The target is a DUF7803 domain-containing protein from Mesangiospermae.

Target sequence: MDVDSQPTMEETILVGDDLMMGLPSPVIPQEIASHVLQGVDLCDGILRNLFLCLQINDIEPFCQDELALYRQCAEKRDKELRQRLQDSERKLGLSMPLDQAKERAGQLESEVTSLERRLILASGIEGIEGFRQRWSLHGRLTDTKRRLESLKLGMENRKEDEPSKSPTRKRWFFW

Starting binder sequence: EEEEEEEEEDKIALIRYIANQALFTQLQRILVLRRILKSGGGDHHRRHRLREIIQISISALIFGYEVIEEILNQ

Co-folded model of the target and the binder:
């Protein structure tokens, strides 16, 4: 949209810098974090190698191989995380007591509204921090909308309507 | 008992993920400084000072990562 008006100074978005291209990494809600994060490669070692490369190479050469490795690992990680987020919400909508599923849907709808308002406010923040905030908020908004859609899809696909049923024995969405 | 140990490991994984994203955010800011240095003009003293700031910032970032790893793995 404003590609040809983009500043070229310290507030320039790093278009050639792979660290800000695409979507930001998803935010993981604590209550489903165990399912979402279990067994996922968090790219810790590769990220550490990138930091060490940047330390060893004063300014040049820029650490392109290490950056590419981290970017590839992070993209694979985030794709898996997003799939698991949506799967977890769908399973909750399908299996969680209906009144609790409706309450969760309301919470997600409120979060969407809050993020939309924060995006409007962030449009008034100038510079690279303003861009970073809008980038992060847009990613959170997109992710939250998809979680809400997945939850509602699960709720719509219920075969047996037992609104008084309570899963009191275990946290049954763990697996 | 086993579920409590798994919940502790899951909380550690979440904290690790959050910490890595915070470190990544700081790395993004450092890389902006590197872009400015690459595009900067002929003031050699400013470029030298900026290089020093970038090096110190990267060292602090790596130190922070190592401290976080040490805390989470203990």
């Amino acid at each position: 949209m404003d590609v040809d008006s983009q500043p070229t100074m310290e507030e320039t978005i790093l278009v050639g810098d792979d660290l800000m291209m695409g979507l930001p990494s998803p935010v993981i809600p604590q209550e489903i974090a165990s399912h979402v994060l279990q067994g996922v490669d968090l790219c810790d070692g590769i990220l550490r190698n990138l930091f060490l490369c940047l330390q060893i190479n004063d300014i040049e050469p820029f650490c392109q191989d290490e950056l590419a490795l981290y970017r590839q690992c992070a993209e694979k990680r985030d794709k898996e995380l997003r799939q698991r987020l949506q799967d977890s919400e769908r399973k909750l909508g399908l299996s969680m007591p209906l009144d609790q599923a409706k309450e969760r849907a309301g919470q997600l709808e409120s979060e969407v509204t809050s993020l939309e308002r924060r995006l409007i406010l962030a449009s008034g923040i100038e510079g690279i921090e303003g861009f970073r905030q809008r980038w992060s908020l847009h990613g959170r908004l997109t992710d939250t909308k998809r979680r809400l859609e997945s939850l509602k899809l699960g709720m719509e696909n219920r075969k047996e309507d037992e609104p008084s049923k309570s899963p009191t024995r275990k946290r049954w969405f763990f697996w | 008992e086993e579920e409590e140990e798994e919940e502790e490991e899951d909380k550690i994984a979440l904290i690790r993920y959050i910490a890595n994203q915070a470190l990544f955010t700081q790395l993004q800011r450092i890389l902006v400084l590197r872009r400015i240095l690459k595009s900067g003009g002929g003031d050699h003293h400013r470029r030298h000072r900026l290089r020093e700031i970038i090096q110190i910032s990267i060292s602090a970032l790596i130190f922070g990562y190592e401290v976080i790893e040490e805390i989470l793995n203990q």

Every structure and binding outcome here comes from prediction, and none has been measured.

We begin with p.Arg29Lys, in the binder's first helix, and predicted binding is unchanged. The arginine forms a salt bridge with target Glu129 but also sits near the like-charged Arg132. Lysine makes no lasting contact, so perhaps an attraction and a repulsion disappear together. We keep the starting design as the parent sequence.

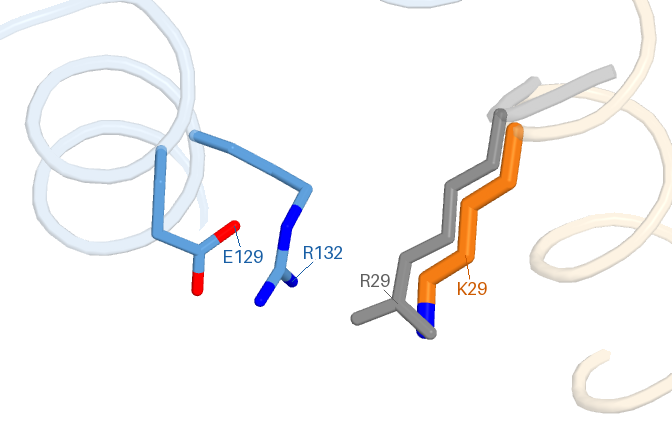
p.Arg29Lys beside target Glu129 and Arg132, with the old side chain gray, the new one orange and target residues blue. Throughout, dashed lines are the polar contacts of just the one model drawn; the description keeps to bonds found in a majority of the models.

Next, p.Ala13Ile scores about the same as the parent. Alanine only grazes target Leu37 and Leu42, whereas isoleucine rests against Leu37. Elsewhere, binder Phe24 loses touch with target Leu19.

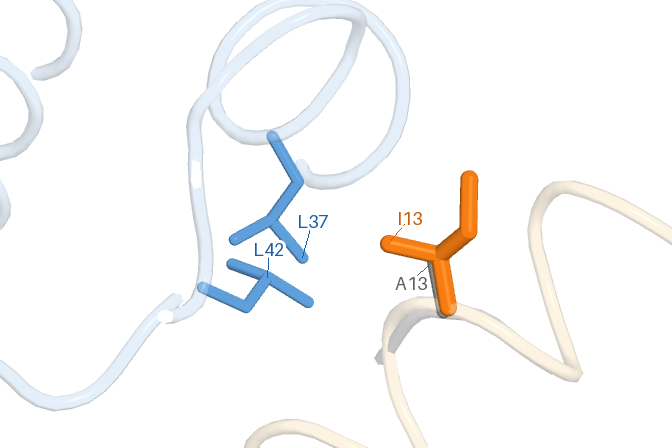
p.Ala13Ile with target Leu37 and Leu42.

With p.Glu7Asp, predicted binding again holds steady. Neither acidic side chain engages the target consistently, so shortening it has little to disturb.

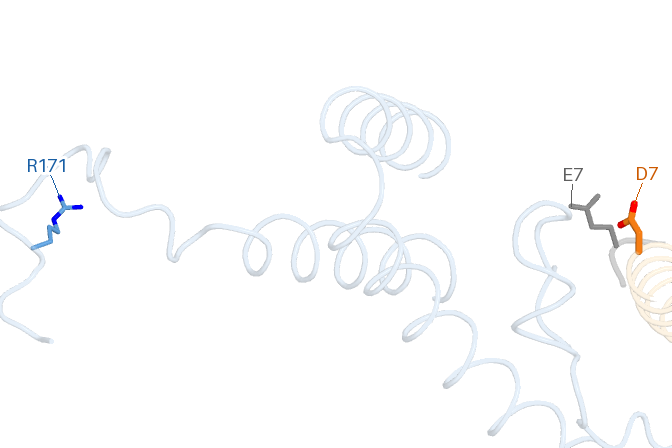
p.Glu7Asp with target Arg171.

The p.Ala13Lys variant is predicted to bind more tightly. Lysine lies along target Leu37 and Leu42 and hydrogen-bonds to the backbone of Leu37 and Val40, although binder Tyr17 slips off Leu37. Since isoleucine did not help, the gain probably depends on pairing a long hydrocarbon stem with an amine that can reach backbone carbonyls. This becomes the parent sequence.

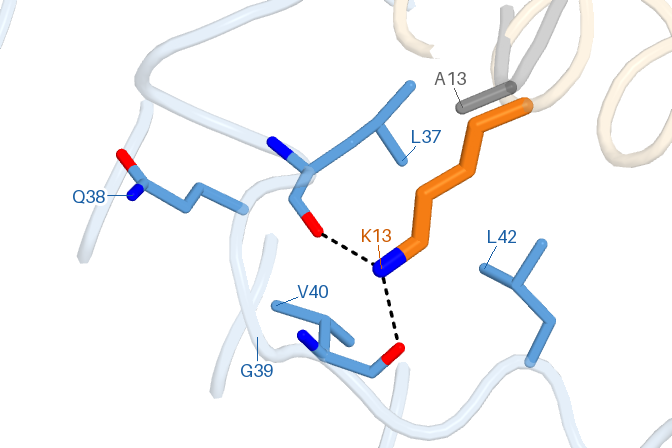
p.Ala13Lys with target Leu37, Val40, Leu42 and their neighbors.

This round combines p.Leu31Pro and p.Gln55Arg, and the result is expected to be a far weaker binder. Leu31 sits against target Leu19 and Phe62, and proline holds neither. In the second helix, Gln55's hydrogen bond to target Asp58 gives way to a faint contact with the target's own Gln55, and the binder shifts position. Proline disrupts helices and is the likelier culprit, but the round does not separate the mutations.

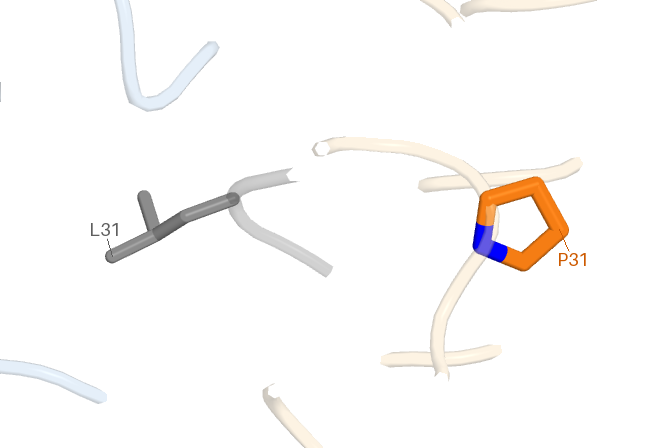
p.Leu31Pro, with the old binder laid onto the new pose and no target residue near enough to draw.

For p.Arg29Ala, predicted binding is essentially the parent's. Alanine gives up both the salt bridge to target Glu129 and the contact with Arg132, which again suggests that this arginine contributes little overall.

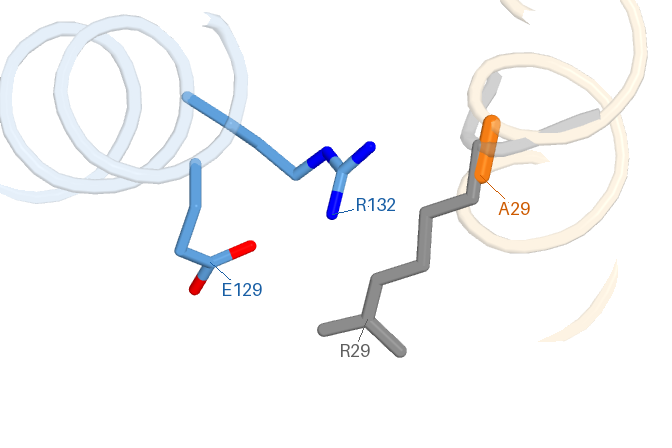
p.Arg29Ala with target Glu129 and Arg132.

Further along the first helix, p.Arg35Val makes no real difference to the score. Arginine touches target Val15 and pairs with Asp17, while valine does neither. That salt bridge appears dispensable.

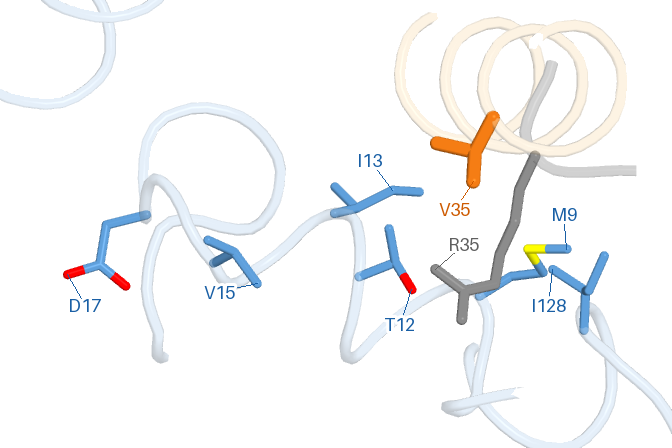
p.Arg35Val with target Val15, Asp17 and surrounding residues.

At the same position, p.Arg35Gln also leaves predicted binding unchanged. Glutamine just brushes target Val15 and cannot replace the charge pair with Asp17. Lys13 remains our only adopted change.

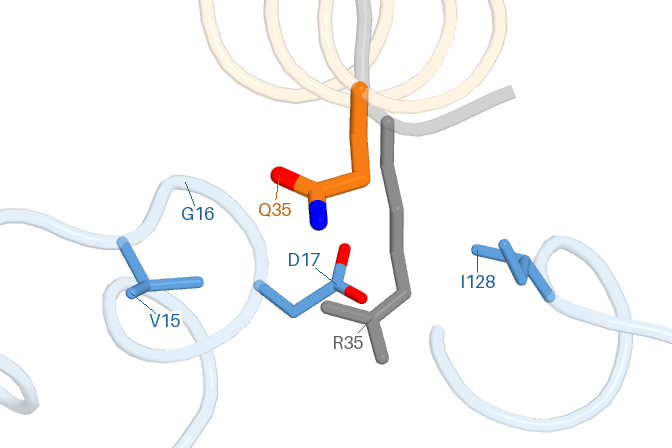
p.Arg35Gln with target Val15, Gly16, Asp17 and Ile128.

In the second helix, p.Leu61Tyr is predicted to bind more weakly. Leucine leans on target Phe51, whereas tyrosine leaves that ring and only skims Arg48. The binder repositions, gaining some contacts but losing that between its Ile62 and target Leu54. The larger, more polar side chain seems a poor fit here.

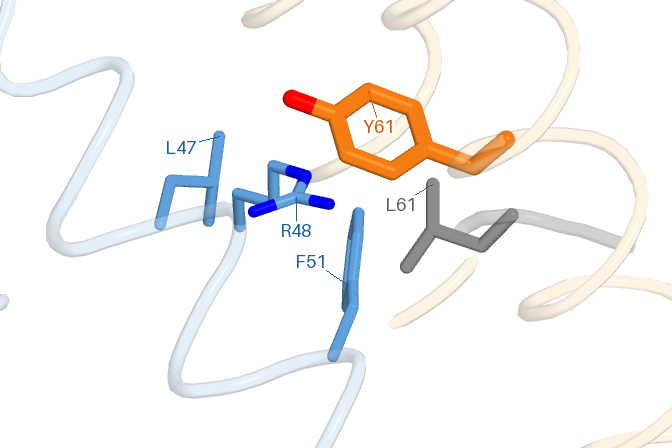
p.Leu61Tyr near target Leu47, Arg48 and Phe51, with the old binder laid onto the new pose.

The p.Val32Glu variant scores level with the parent. Glutamate preserves valine's contact with target Ile128 but brings negative charge near Asp17. A new hydrogen bond from binder Gln28 to target Arg132 may offset that.

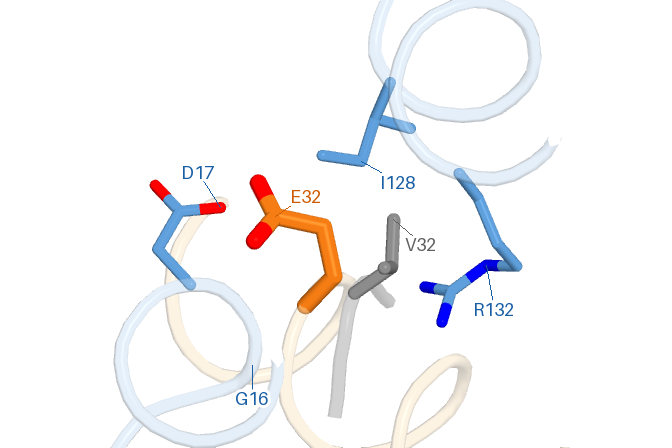
p.Val32Glu with target Asp17, Ile128 and Arg132.

Together, p.Gln21Glu and p.Ile62Tyr leave predicted binding where it was. Glu21 keeps the hydrogen bond to target Ser25, adds another to Tyr70 and forms a salt bridge with Arg77. Tyr62 trades target Leu54 for Phe51 and Leu52 while staying on Gln55, and the binder settles differently. The contacts do not explain why these additions bring no gain.

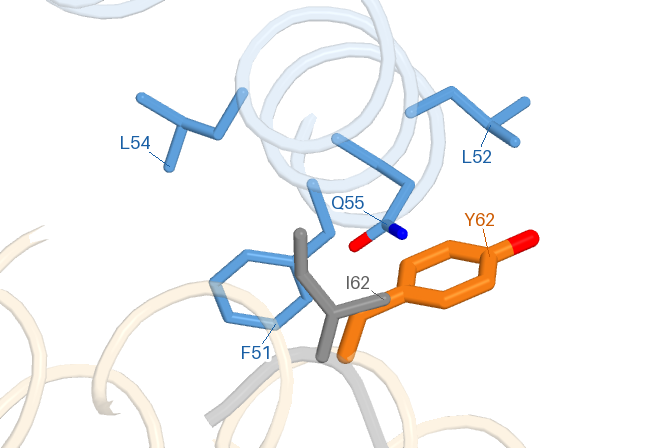
p.Ile62Tyr with target Phe51, Leu52, Leu54 and Gln55.

Now we pair p.Asn20Tyr with p.Gln55Arg, and this design is expected to be a stronger binder. Asn20 hydrogen-bonds to target Asp44 and touches Leu47; tyrosine gives up the bond but spreads across Leu42, Asp44 and Leu47. Arg55 turns a hydrogen bond with target Asp58 into a salt bridge and also meets Ile59. Either mutation could be responsible, and both enter the parent sequence. Arg55 is evidently acceptable here, which deepens our suspicion of the earlier proline.

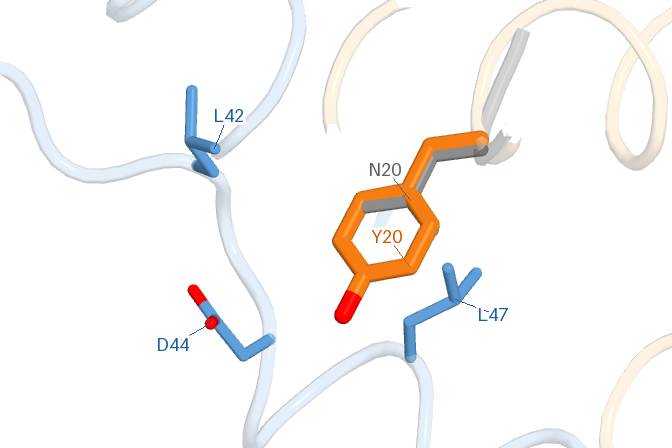
p.Asn20Tyr with target Leu42, Asp44 and Leu47.

Predicted binding is reduced by p.Leu61Asn. Asparagine still touches target Phe51, but a small polar amide is a poorer partner for an aromatic ring, and binder Ile54 also loses target Ile59. Taken with the tyrosine result, this suggests that position 61 prefers a medium-sized, nonpolar side chain.

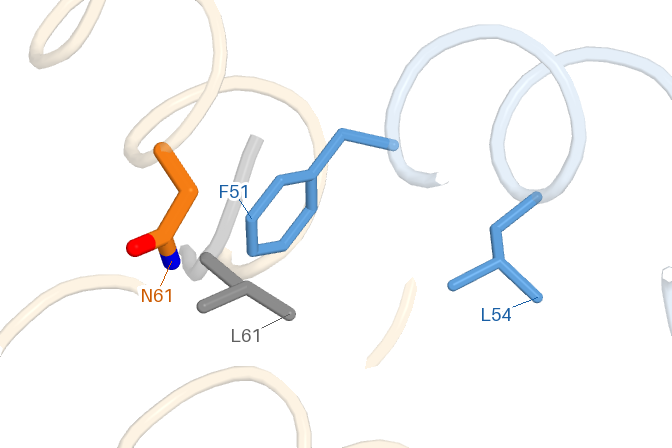
p.Leu61Asn with target Phe51 and Leu54.

With p.Lys38Tyr, the score hardly moves. Lysine scarcely reaches target Glu60, while tyrosine rests on Pro61. Binder Leu31 gains target Leu54 and binder Arg34 loses Ile59, so these exchanges may simply balance.

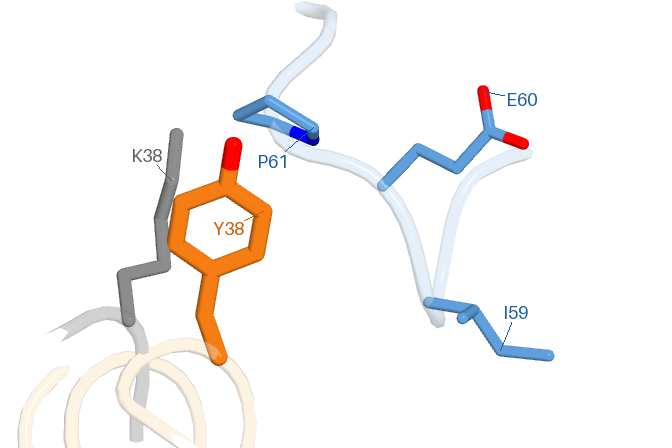
p.Lys38Tyr with target Ile59, Glu60 and Pro61.

Back in the first helix, p.Phe24Ile is superior by the score. Phenylalanine contacts target Tyr70, and isoleucine keeps that contact while adding Leu47. A compact, branched side chain may fit between them better than a flat ring. We carry Ile24 into the parent sequence.

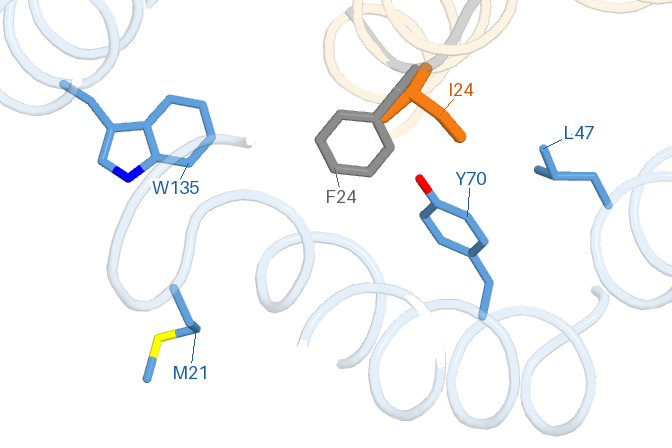
p.Phe24Ile with target Met21, Leu47, Tyr70 and Trp135.

The p.Ile54Lys variant is predicted to bind much more weakly. Isoleucine nestles against target Ile59, but lysine abandons it and only grazes Asp58. Binder Arg51 also loses Ile59, and binder Arg34 loses target Phe62 while gaining a salt bridge to Glu60. That charge pair apparently cannot make up for the lost hydrophobic contacts.

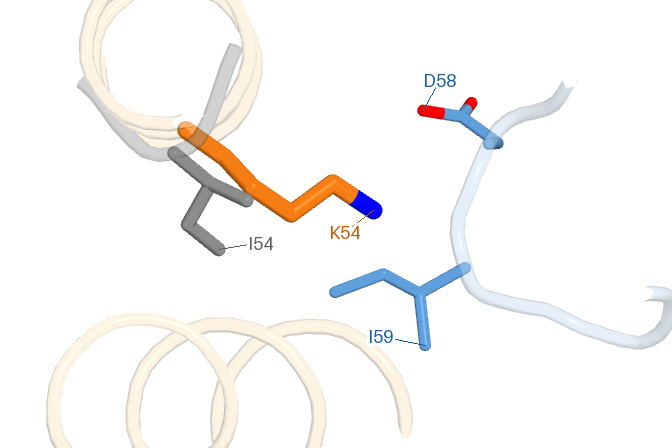
p.Ile54Lys with target Asp58 and Ile59.

For p.Arg29Thr, predicted binding stays the same. Threonine replaces the salt bridge to target Glu129 with a hydrogen bond to Arg132 and removes the repulsion between like charges. Position 29 accepts quite different chemistries.

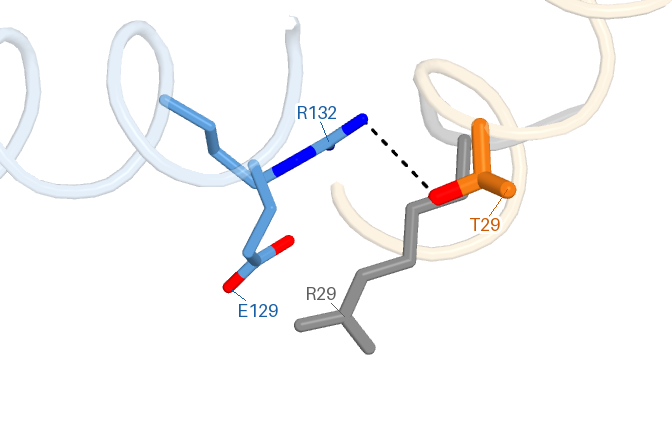
p.Arg29Thr with target Glu129 and Arg132.

Combining p.Val32Met and p.Lys38Arg gives a score comparable to the parent's. Methionine retains target Ile128 and extends to Met20, while Arg38 loses lysine's faint contact with Glu60. Binder Arg35 gains a salt bridge to target Asp18, yet there is no net benefit, and neither mutation is kept.

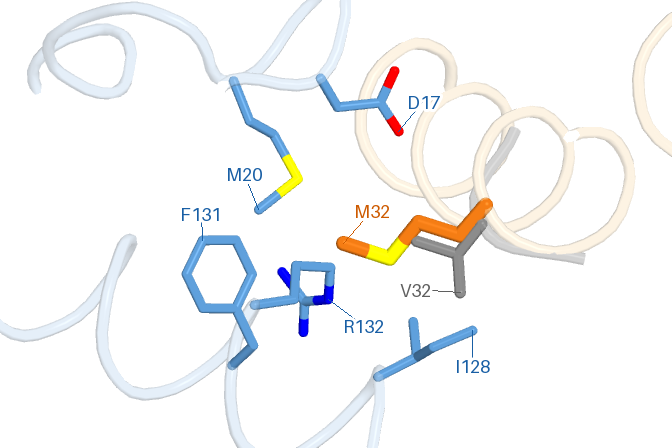
p.Val32Met with target Met20, Ile128 and nearby residues.

The best design therefore carries p.Ala13Lys, p.Asn20Tyr, p.Phe24Ile and p.Gln55Arg. It is expected to be a far stronger binder than the start, and its interface is modelled with confidence.

Final binder sequence: EEEEEEEEEDKIKLIRYIAYQALITQLQRILVLRRILKSGGGDHHRRHRLREIIRISISALIFGYEVIEEILNQ

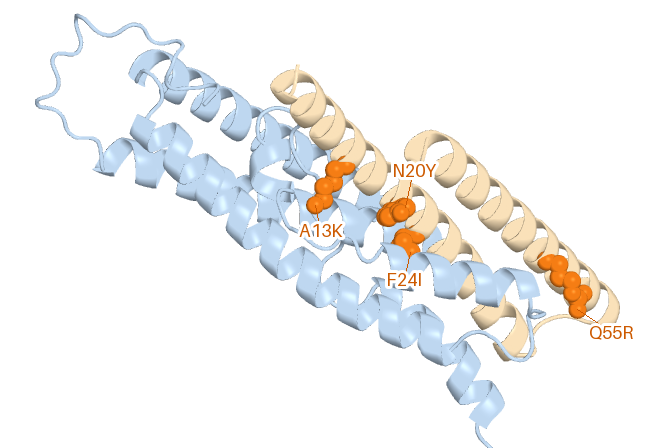
The whole final complex, with the target pale blue, the binder pale orange and side chains that differ from the start as orange spheres.

So what does this target want? Along the binder's first helix, the predictions favor close coverage of target Leu37, Leu42, Leu47 and Tyr70. That means lysine at 13, which also bonds to the target backbone, and a branched hydrophobic residue at 24. Tyrosine at 20 is favored in combination with arginine at 55, opposite target Asp58. Binder Leu14, Arg16, Tyr17 and Gln28 also make substantial modelled contacts, though they were never varied.

The predictions also favor keeping aliphatic side chains at binder position 54 against target Ile59, at 61 against Phe51 and probably at 31 against Leu19 and Phe62. They argue against lysine at 54, tyrosine or asparagine at 61 and, less certainly, proline at 31. Positions 7, 29, 32, 35 and 38 tolerate the substitutions tried. In these models, several salt bridges can be lost at little cost, while the well-fitted hydrophobic contacts of the second helix are the ones to protect.